Student: The target is the acyl-coenzyme A thioesterase PaaI from Alcaligenaceae.

Target sequence: MPADTPQTVTGVSIPFLEWLGARLVKAEGGVSEVRMAILPEHRNSWQVCHGGVLMTLLDAAMATAARSLHPELRGSATVDMTTSFVRPGQSDTLFATGKCYHRSTTMAFCEGEVRDEAGELVARSSGTFKYIKKRSEQGVDG

Starting minibinder: GYEEVKRQLREIERALFQFKQDGYSSPYADALYREARAYRIQLVVDLNPPPAELGRIGRAAERIQRGLREVQAEVARLRR

The two are predicted to dock like this:
């Protein structure tokens, strides 16, 4: 395994993200990091990463940041997100970070950024997520 | 080193992807693409792999490069 494999609070796997060639390297304390190898399939005819790929990275980074604060829940669902595309995503690697900056018992408010290999901002997002409770309303009957 | 192996794998990926966009398809070429992709993803996740691991990946990149040359020869034959 890579030496920098992050500690996962819940052992969460995100098959869609992994299929795209991205990997969650950190998700704890309301903060997340996702790294992505940018493949030919991700680029348009101008050799720039598609905005949808950037939005997928931002969504995953924010959602996993939110989930890291409630690892016992089933997860979180995106309610909305707003993205600004600041620079073309041209590098071979993109780095996404997510931060949950406020939460209630049912909602999480997050921000995310994608940066390139030079550290330049490529895209920025904010989003609102709803925590998904376990199917059982009884919880643990202790 | 690390950057050279990562760049080599990226170039292999681009070449194999372009053949596919041009209409060429084979299980062999698809497997080479998946391998190159997997190794480069590993290098993106771990920016400082141990020297032994980087060496193993570099040798794999050279093997995949040889496979790419075989695909290039096959494509050239089919285009005639």
């Amino acid at each position: 395994m890579p030496a920098d494999t992050p500690q996962t609070v819940t052992g969460v796997s995100i098959p869609f993200l992994e299929w795209l060639g991205a990997r969650l390297v950190k998700a704890e304390g309301g903060v997340s990091e996702v790294r992505m190898a940018i493949l030919p399939e991700h680029r348009n005819s101008w050799q720039v990463c598609h905005g949808g790929v950037l939005m997928t990275l931002l969504d995953a980074a924010m959602a996993t940041a939110a989930r890291s604060l409630h690892p016992e829940l089933r997860g979180s669902a995106t309610v909305d997100m707003t993205t600004s595309f600041v620079r073309p995503g041209q590098s071979d690697t993109l780095f996404a970070t997510g931060k949950c900056y406020h939460r209630s018992t049912t909602m999480a408010f997050c921000e995310g950024e994608v940066r390139d290999e030079a550290g330049e901002l490529v895209a920025r997002s904010s989003g609102t997520f709803k925590y998904i409770k376990k199917r059982s309303e009884q919880g643990v009957d202790g | 080193g690390y950057e050279e192996v990562k760049r080599q794998l990226r170039e292999i990926e681009r070449a194999l992807f372009q053949f596919k966009q041009d209409g060429y398809s084979s299980p062999y070429a698809d497997a080479l693409y998946r391998e190159a992709r997997a190794y480069r993803i590993q290098l993106v996740v771990d920016l400082n792999p141990p020297p032994a691991e980087l060496g193993r990946i570099g040798r794999a990149a050279e093997r995949i490069q040889r496979g790419l040359r075989e695909v290039q020869a096959e494509v050239a034959r089919l285009r005639r």

Every structure and binding outcome here is a computational prediction, not a measurement.

What does R14Q do to the binder?

Tutor: The mutant is about as likely to bind, by the model. Binder R14 in helix 1 sits near the like charge of target R43, while glutamine only grazes target P40. Removing that charge brings no evident benefit, so the start remains the running best.

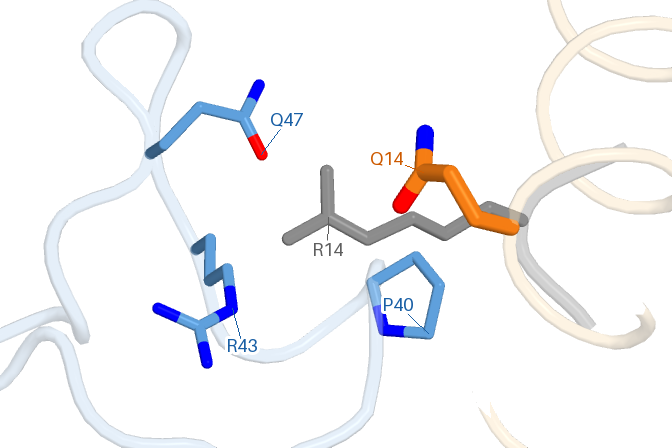
R14Q near target P40, R43 and Q47, with the old side chain gray, the new one orange and target residues blue. Here and below, any dashes link polar atoms that lie close in one sampled model; a bond that most other predictions lack is treated as absent in the text.

Student: What about E13S, next door?

Tutor: By the model, it is more likely to bind, and it becomes the running best. Glutamate skims target L39 and P40, and serine skims only P40, so the benefit may be indirect. Binder K6 gains a hydrogen bond to target T93 and binder V44 a backbone hydrogen bond to target R35, though other contacts are lost.

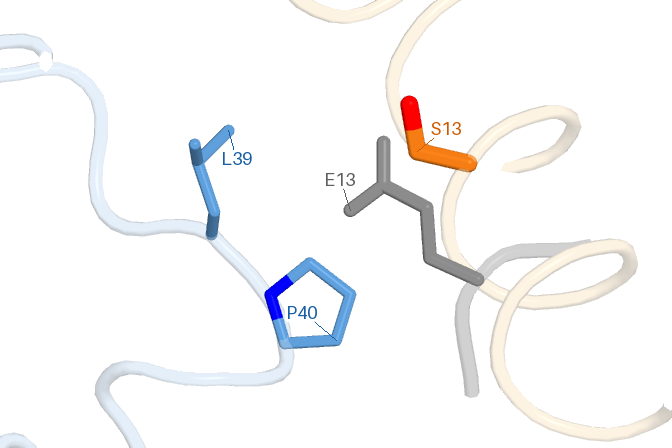
E13S beside target L39 and P40.

Student: With S13 in place, how does V44W fare?

Tutor: Binding is less likely, by the model. In helix 2, valine rests against target R35, A37 and T93. Tryptophan trades those contacts and the backbone hydrogen bond for packing on target D92, suggesting that it is too bulky for valine's spot.

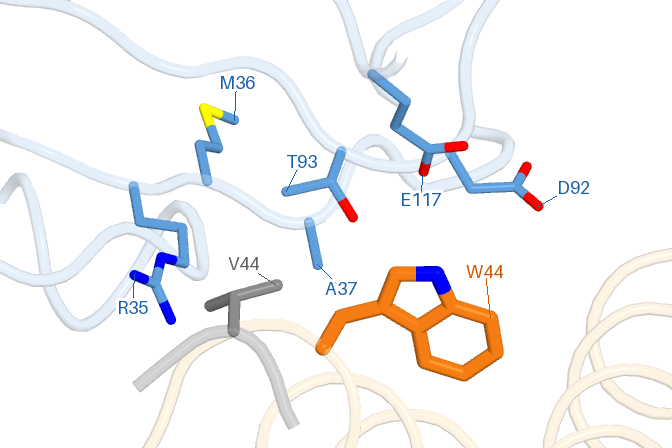
V44W with target R35, A37, D92 and T93.

Student: And R40F, on the same helix?

Tutor: The model rates it less likely to bind. Arginine lies against target L39 and hydrogen-bonds to the backbone of target I38. Phenylalanine meets target A37, L39 and D92, but its ring cannot donate that bond, and the added packing apparently fails to compensate.

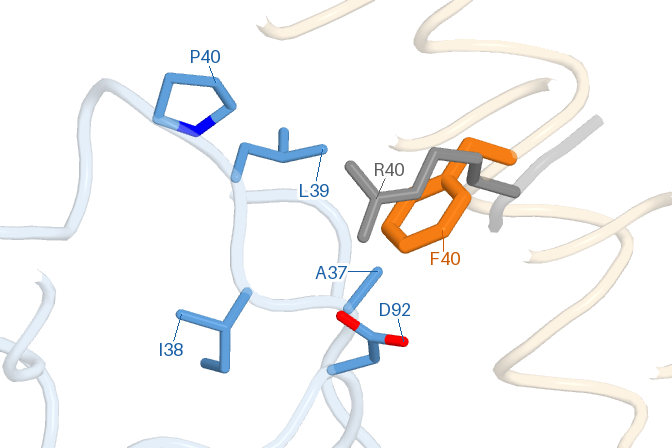
R40F among target A37, I38, L39 and D92.

Student: What happens with Q42M?

Tutor: This mutant is more likely to bind, by the model, so the running best now carries E13S+Q42M. Neither side chain at this helix 2 position steadily touches the target. Binder R40 gains packing on target A37 and moves its hydrogen bond from the backbone of target I38 to that of D92, but no direct contact explains the gain.

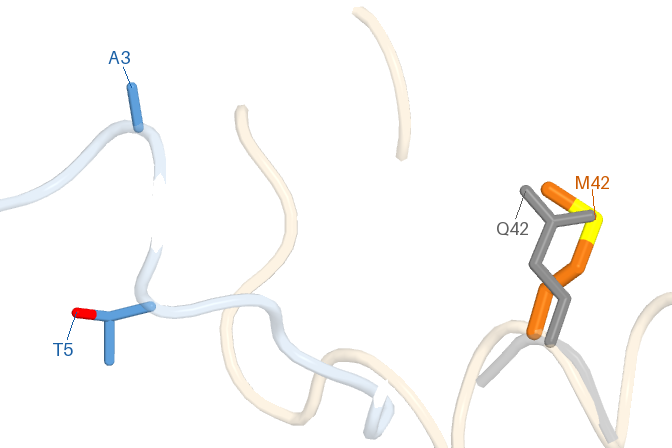
Q42M with target A3 and T5.

Student: How does R14Q do on this background?

Tutor: Here it makes binding less likely, by the model. Glutamine only brushes target P40 and Q47, and binder R40 reverts to its previous contacts, which may undo the benefit of Q42M.

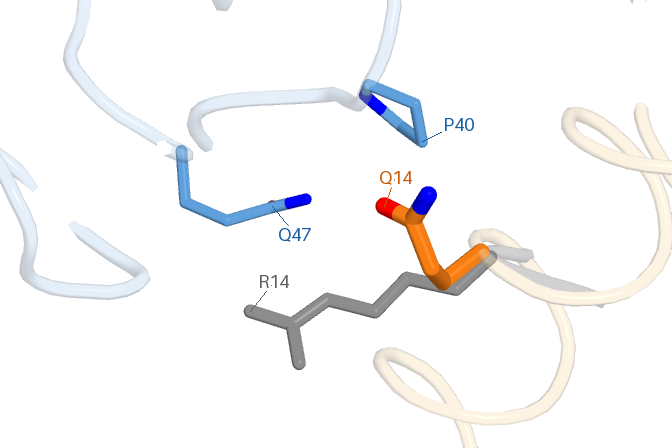
R14Q near target P40 and Q47.

Student: What about R10N+Y33Q+V44L?

Tutor: It is far less likely to bind, by the model, and the binder shifts position. In helix 1, binder R10's salt bridge to target D92 gives way to a hydrogen bond. In helix 2, Y33Q loses tyrosine's hydrogen bond and packing with target E41, and V44L loses touch with target R35 and M36. Any of these could contribute.

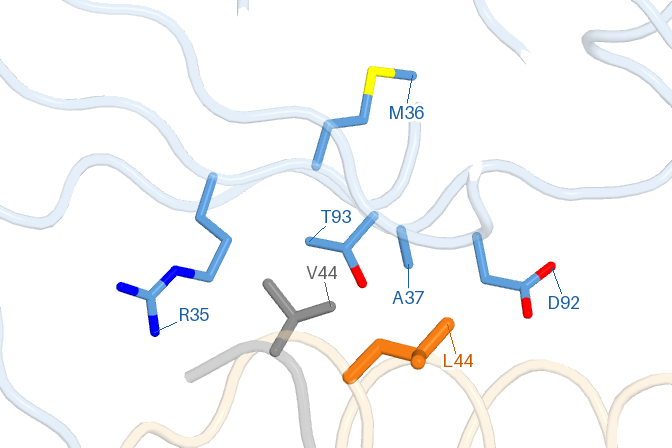
V44L with target R35, M36, A37 and D92.

Student: And S13L alone?

Tutor: The model makes it less likely to bind. Leucine rests on target P40, as serine does in the running best, but the binder moves. Binder K6 loses its salt bridge to target E117, and binder R40 loses target A37 and D92, which may account for the decline.

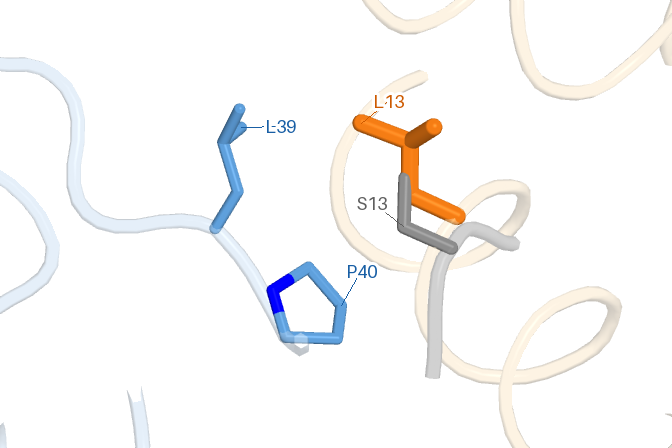
S13L beside target L39 and P40.

Student: What does S13L+R14Q+M42Q give?

Tutor: A mutant far more likely to bind, by the model, and the new running best. Binder L13 lies against target P40, Q14 removes the like charge near target R43, and the restored Q42 has no steady partner. Binder V44 also gains packing on target R23. These modest changes hardly explain so large a gain. S13L and R14Q each hurt alone alongside M42, so the combination seems to matter.

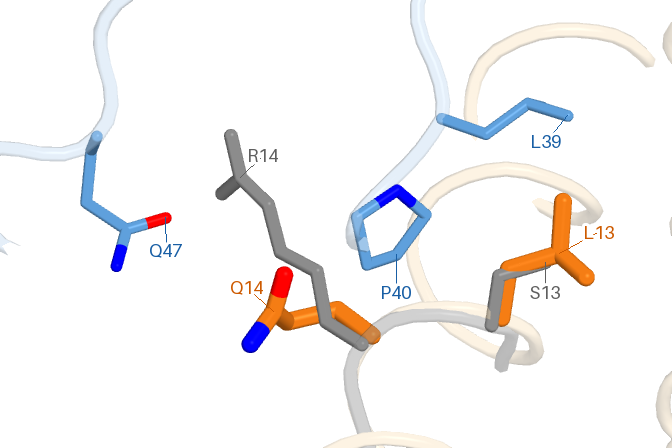
S13L and R14Q with target L39, P40 and Q47.

Student: From there, what does R10M do?

Tutor: Binding becomes far less likely, by the model. Uncharged methionine cannot keep the salt bridge to target D92 and settles against target P40. Binder R40 pairs with D92 instead but loses target A37 and T93, while binder K6 loses target E117. The cost may lie in this wider rearrangement.

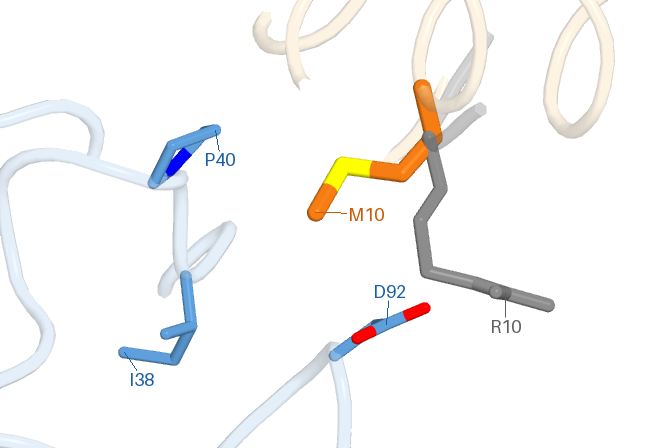
R10M with target I38, P40 and D92.

Student: How about F17K?

Tutor: By the model, it too is far less likely to bind. The helix 1 phenylalanine covers target P40 and E41, whereas lysine keeps only P40 and forms no salt bridge with E41. A broad ring probably suits this surface better than a flexible, charged chain.

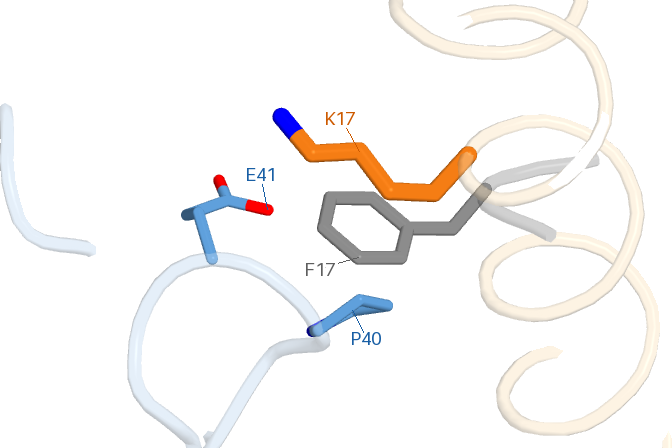
F17K beside target P40 and E41.

Student: And A38K+I41V+L47D?

Tutor: The model finds it far less likely to bind. In helix 2, A38K loses a faint contact with target A3, while binder V41 keeps target G21 and adds L39. Binder loop residue L47 exchanges packing on target R35 and F95 for aspartate's salt bridge to R35. The binder shifts, and the new charge pair apparently cannot offset the losses, though no substitution can be singled out.

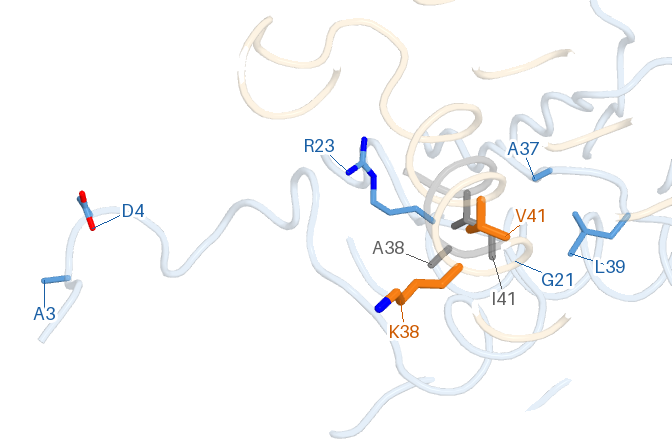
A38K and I41V with target A3, G21 and L39.

Student: What comes of R10V+L13Q+R37K?

Tutor: It is about equally likely to bind, by the model, so the running best stands. Binder V10 touches target D92 without a salt bridge, and binder Q13 only skims target L39 and P40. In helix 2, binder K37 keeps arginine's hydrogen bond to the target W19 backbone and its packing on L39, but loses the salt bridge to target E41. The contacts do not explain why these losses are tolerated.

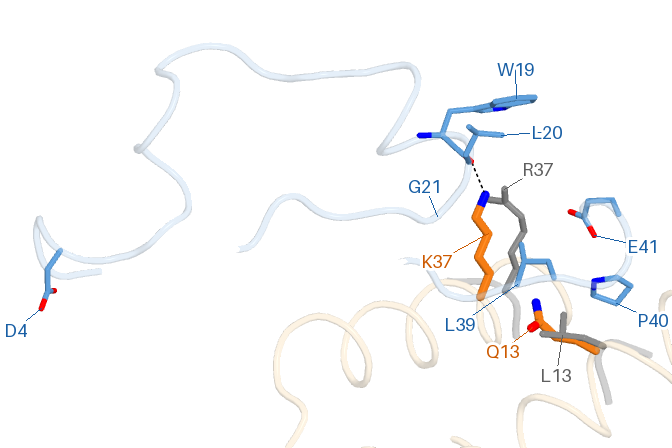
L13Q and R37K with target W19, L39, P40 and E41.

Student: What about R10W+L13V+I41Q?

Tutor: That mutant is far less likely to bind, by the model, which cannot place it reliably on the target. The replaced residues contact target D92, P40 and G21, respectively. Added bulk, shorter reach or new polarity could each disturb those contacts, but that is conjecture.

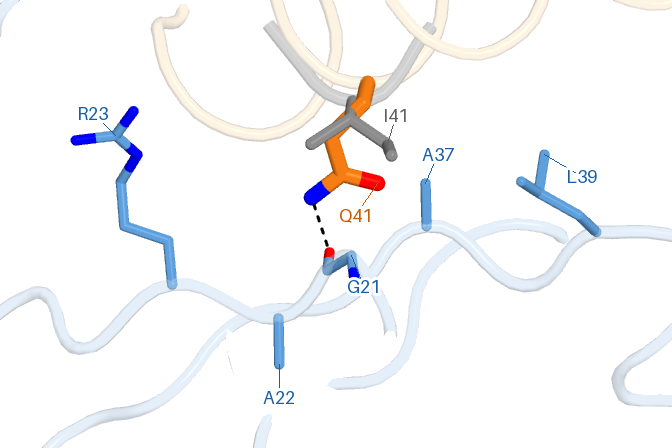
I41Q with target G21, R23 and L39.

Student: And R37L+V44E+V45I?

Tutor: Again binding is far less likely, by the model, with no dependable placement. Leucine cannot reproduce binder R37's polar contacts, and glutamate brings charge where binder V44 packs on target R23, R35 and A37. Isoleucine enlarges binder V45, which meets target R23 and makes a backbone hydrogen bond to R35. Their effects cannot be separated.

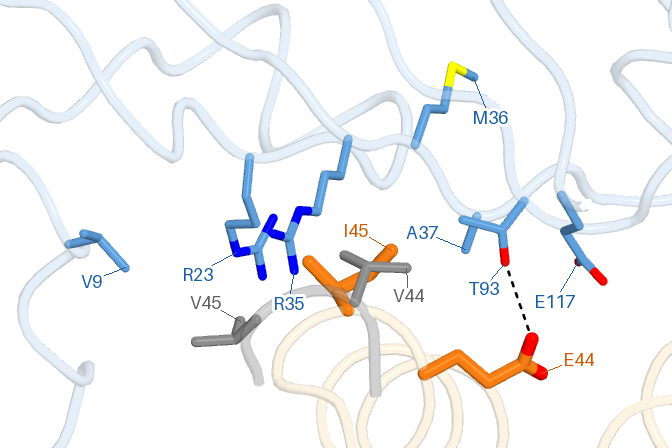
V44E and V45I with target R23, R35 and A37.

Student: How does R10K fare?

Tutor: It is far less likely to bind, by the model. Lysine retains both packing and the salt bridge with target D92, yet the binder shifts. Binder K6 loses target E117, and binder R40 loses target A37 and L39. As with methionine, R40 forms a salt bridge to D92, suggesting that charge alone at position 10 does not keep the neighbors in place.

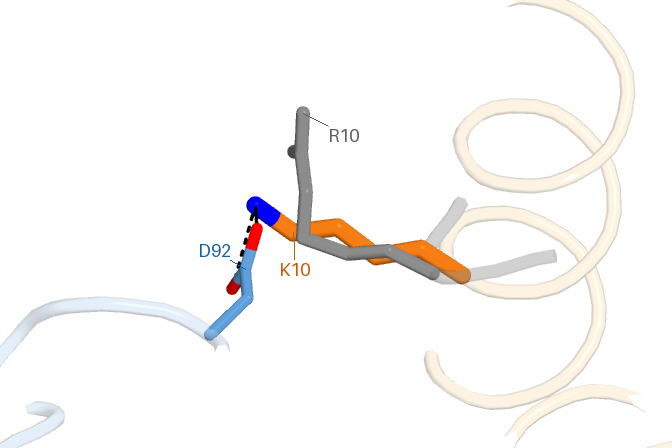
R10K beside target D92.

Student: Which design is best overall?

Tutor: The one from S13L+R14Q+M42Q, which differs from the start by E13L+R14Q. By the model, it is far more likely to bind than the start, and its interface is confidently predicted.

Its sequence: GYEEVKRQLREILQALFQFKQDGYSSPYADALYREARAYRIQLVVDLNPPPAELGRIGRAAERIQRGLREVQAEVARLRR

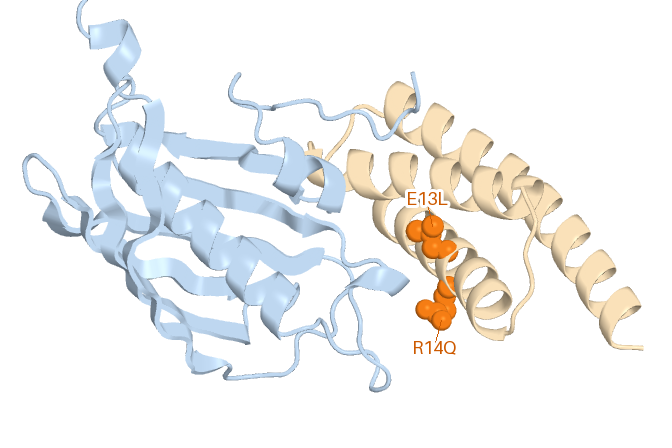
The whole final complex, with the target pale blue, the binder pale orange and the side chains changed by E13L+R14Q as orange spheres.

Student: So what does this target want from a binder?

Tutor: The predictions favor nonpolar packing alongside polar contacts to the target's acidic residues and backbone. On binder helix 1, that means K6 and R10 pairing with target E117 and D92, and aromatic F17 over target P40 and E41. Binder L13 and Q14 are favored together with Q42, but not singly alongside M42.

On binder helix 2, Y33 and R37 engage target E41, while R40 appears to need a side chain that can hydrogen-bond to the target backbone. Binder I41, V44, V45 and loop residue L47 supply aliphatic packing across target G21, R23, R35, A37 and F95. The evidence for binder positions 33, 37, 41, 45 and 47 comes only from contacts and combined substitutions.

The predictions disfavor tryptophan at binder position 44, phenylalanine at 40, lysine at 17, and methionine or lysine at 10, although valine at 10 is tolerated in one combination. Keeping or adding a salt bridge does not appear to be enough when the surrounding contacts slip.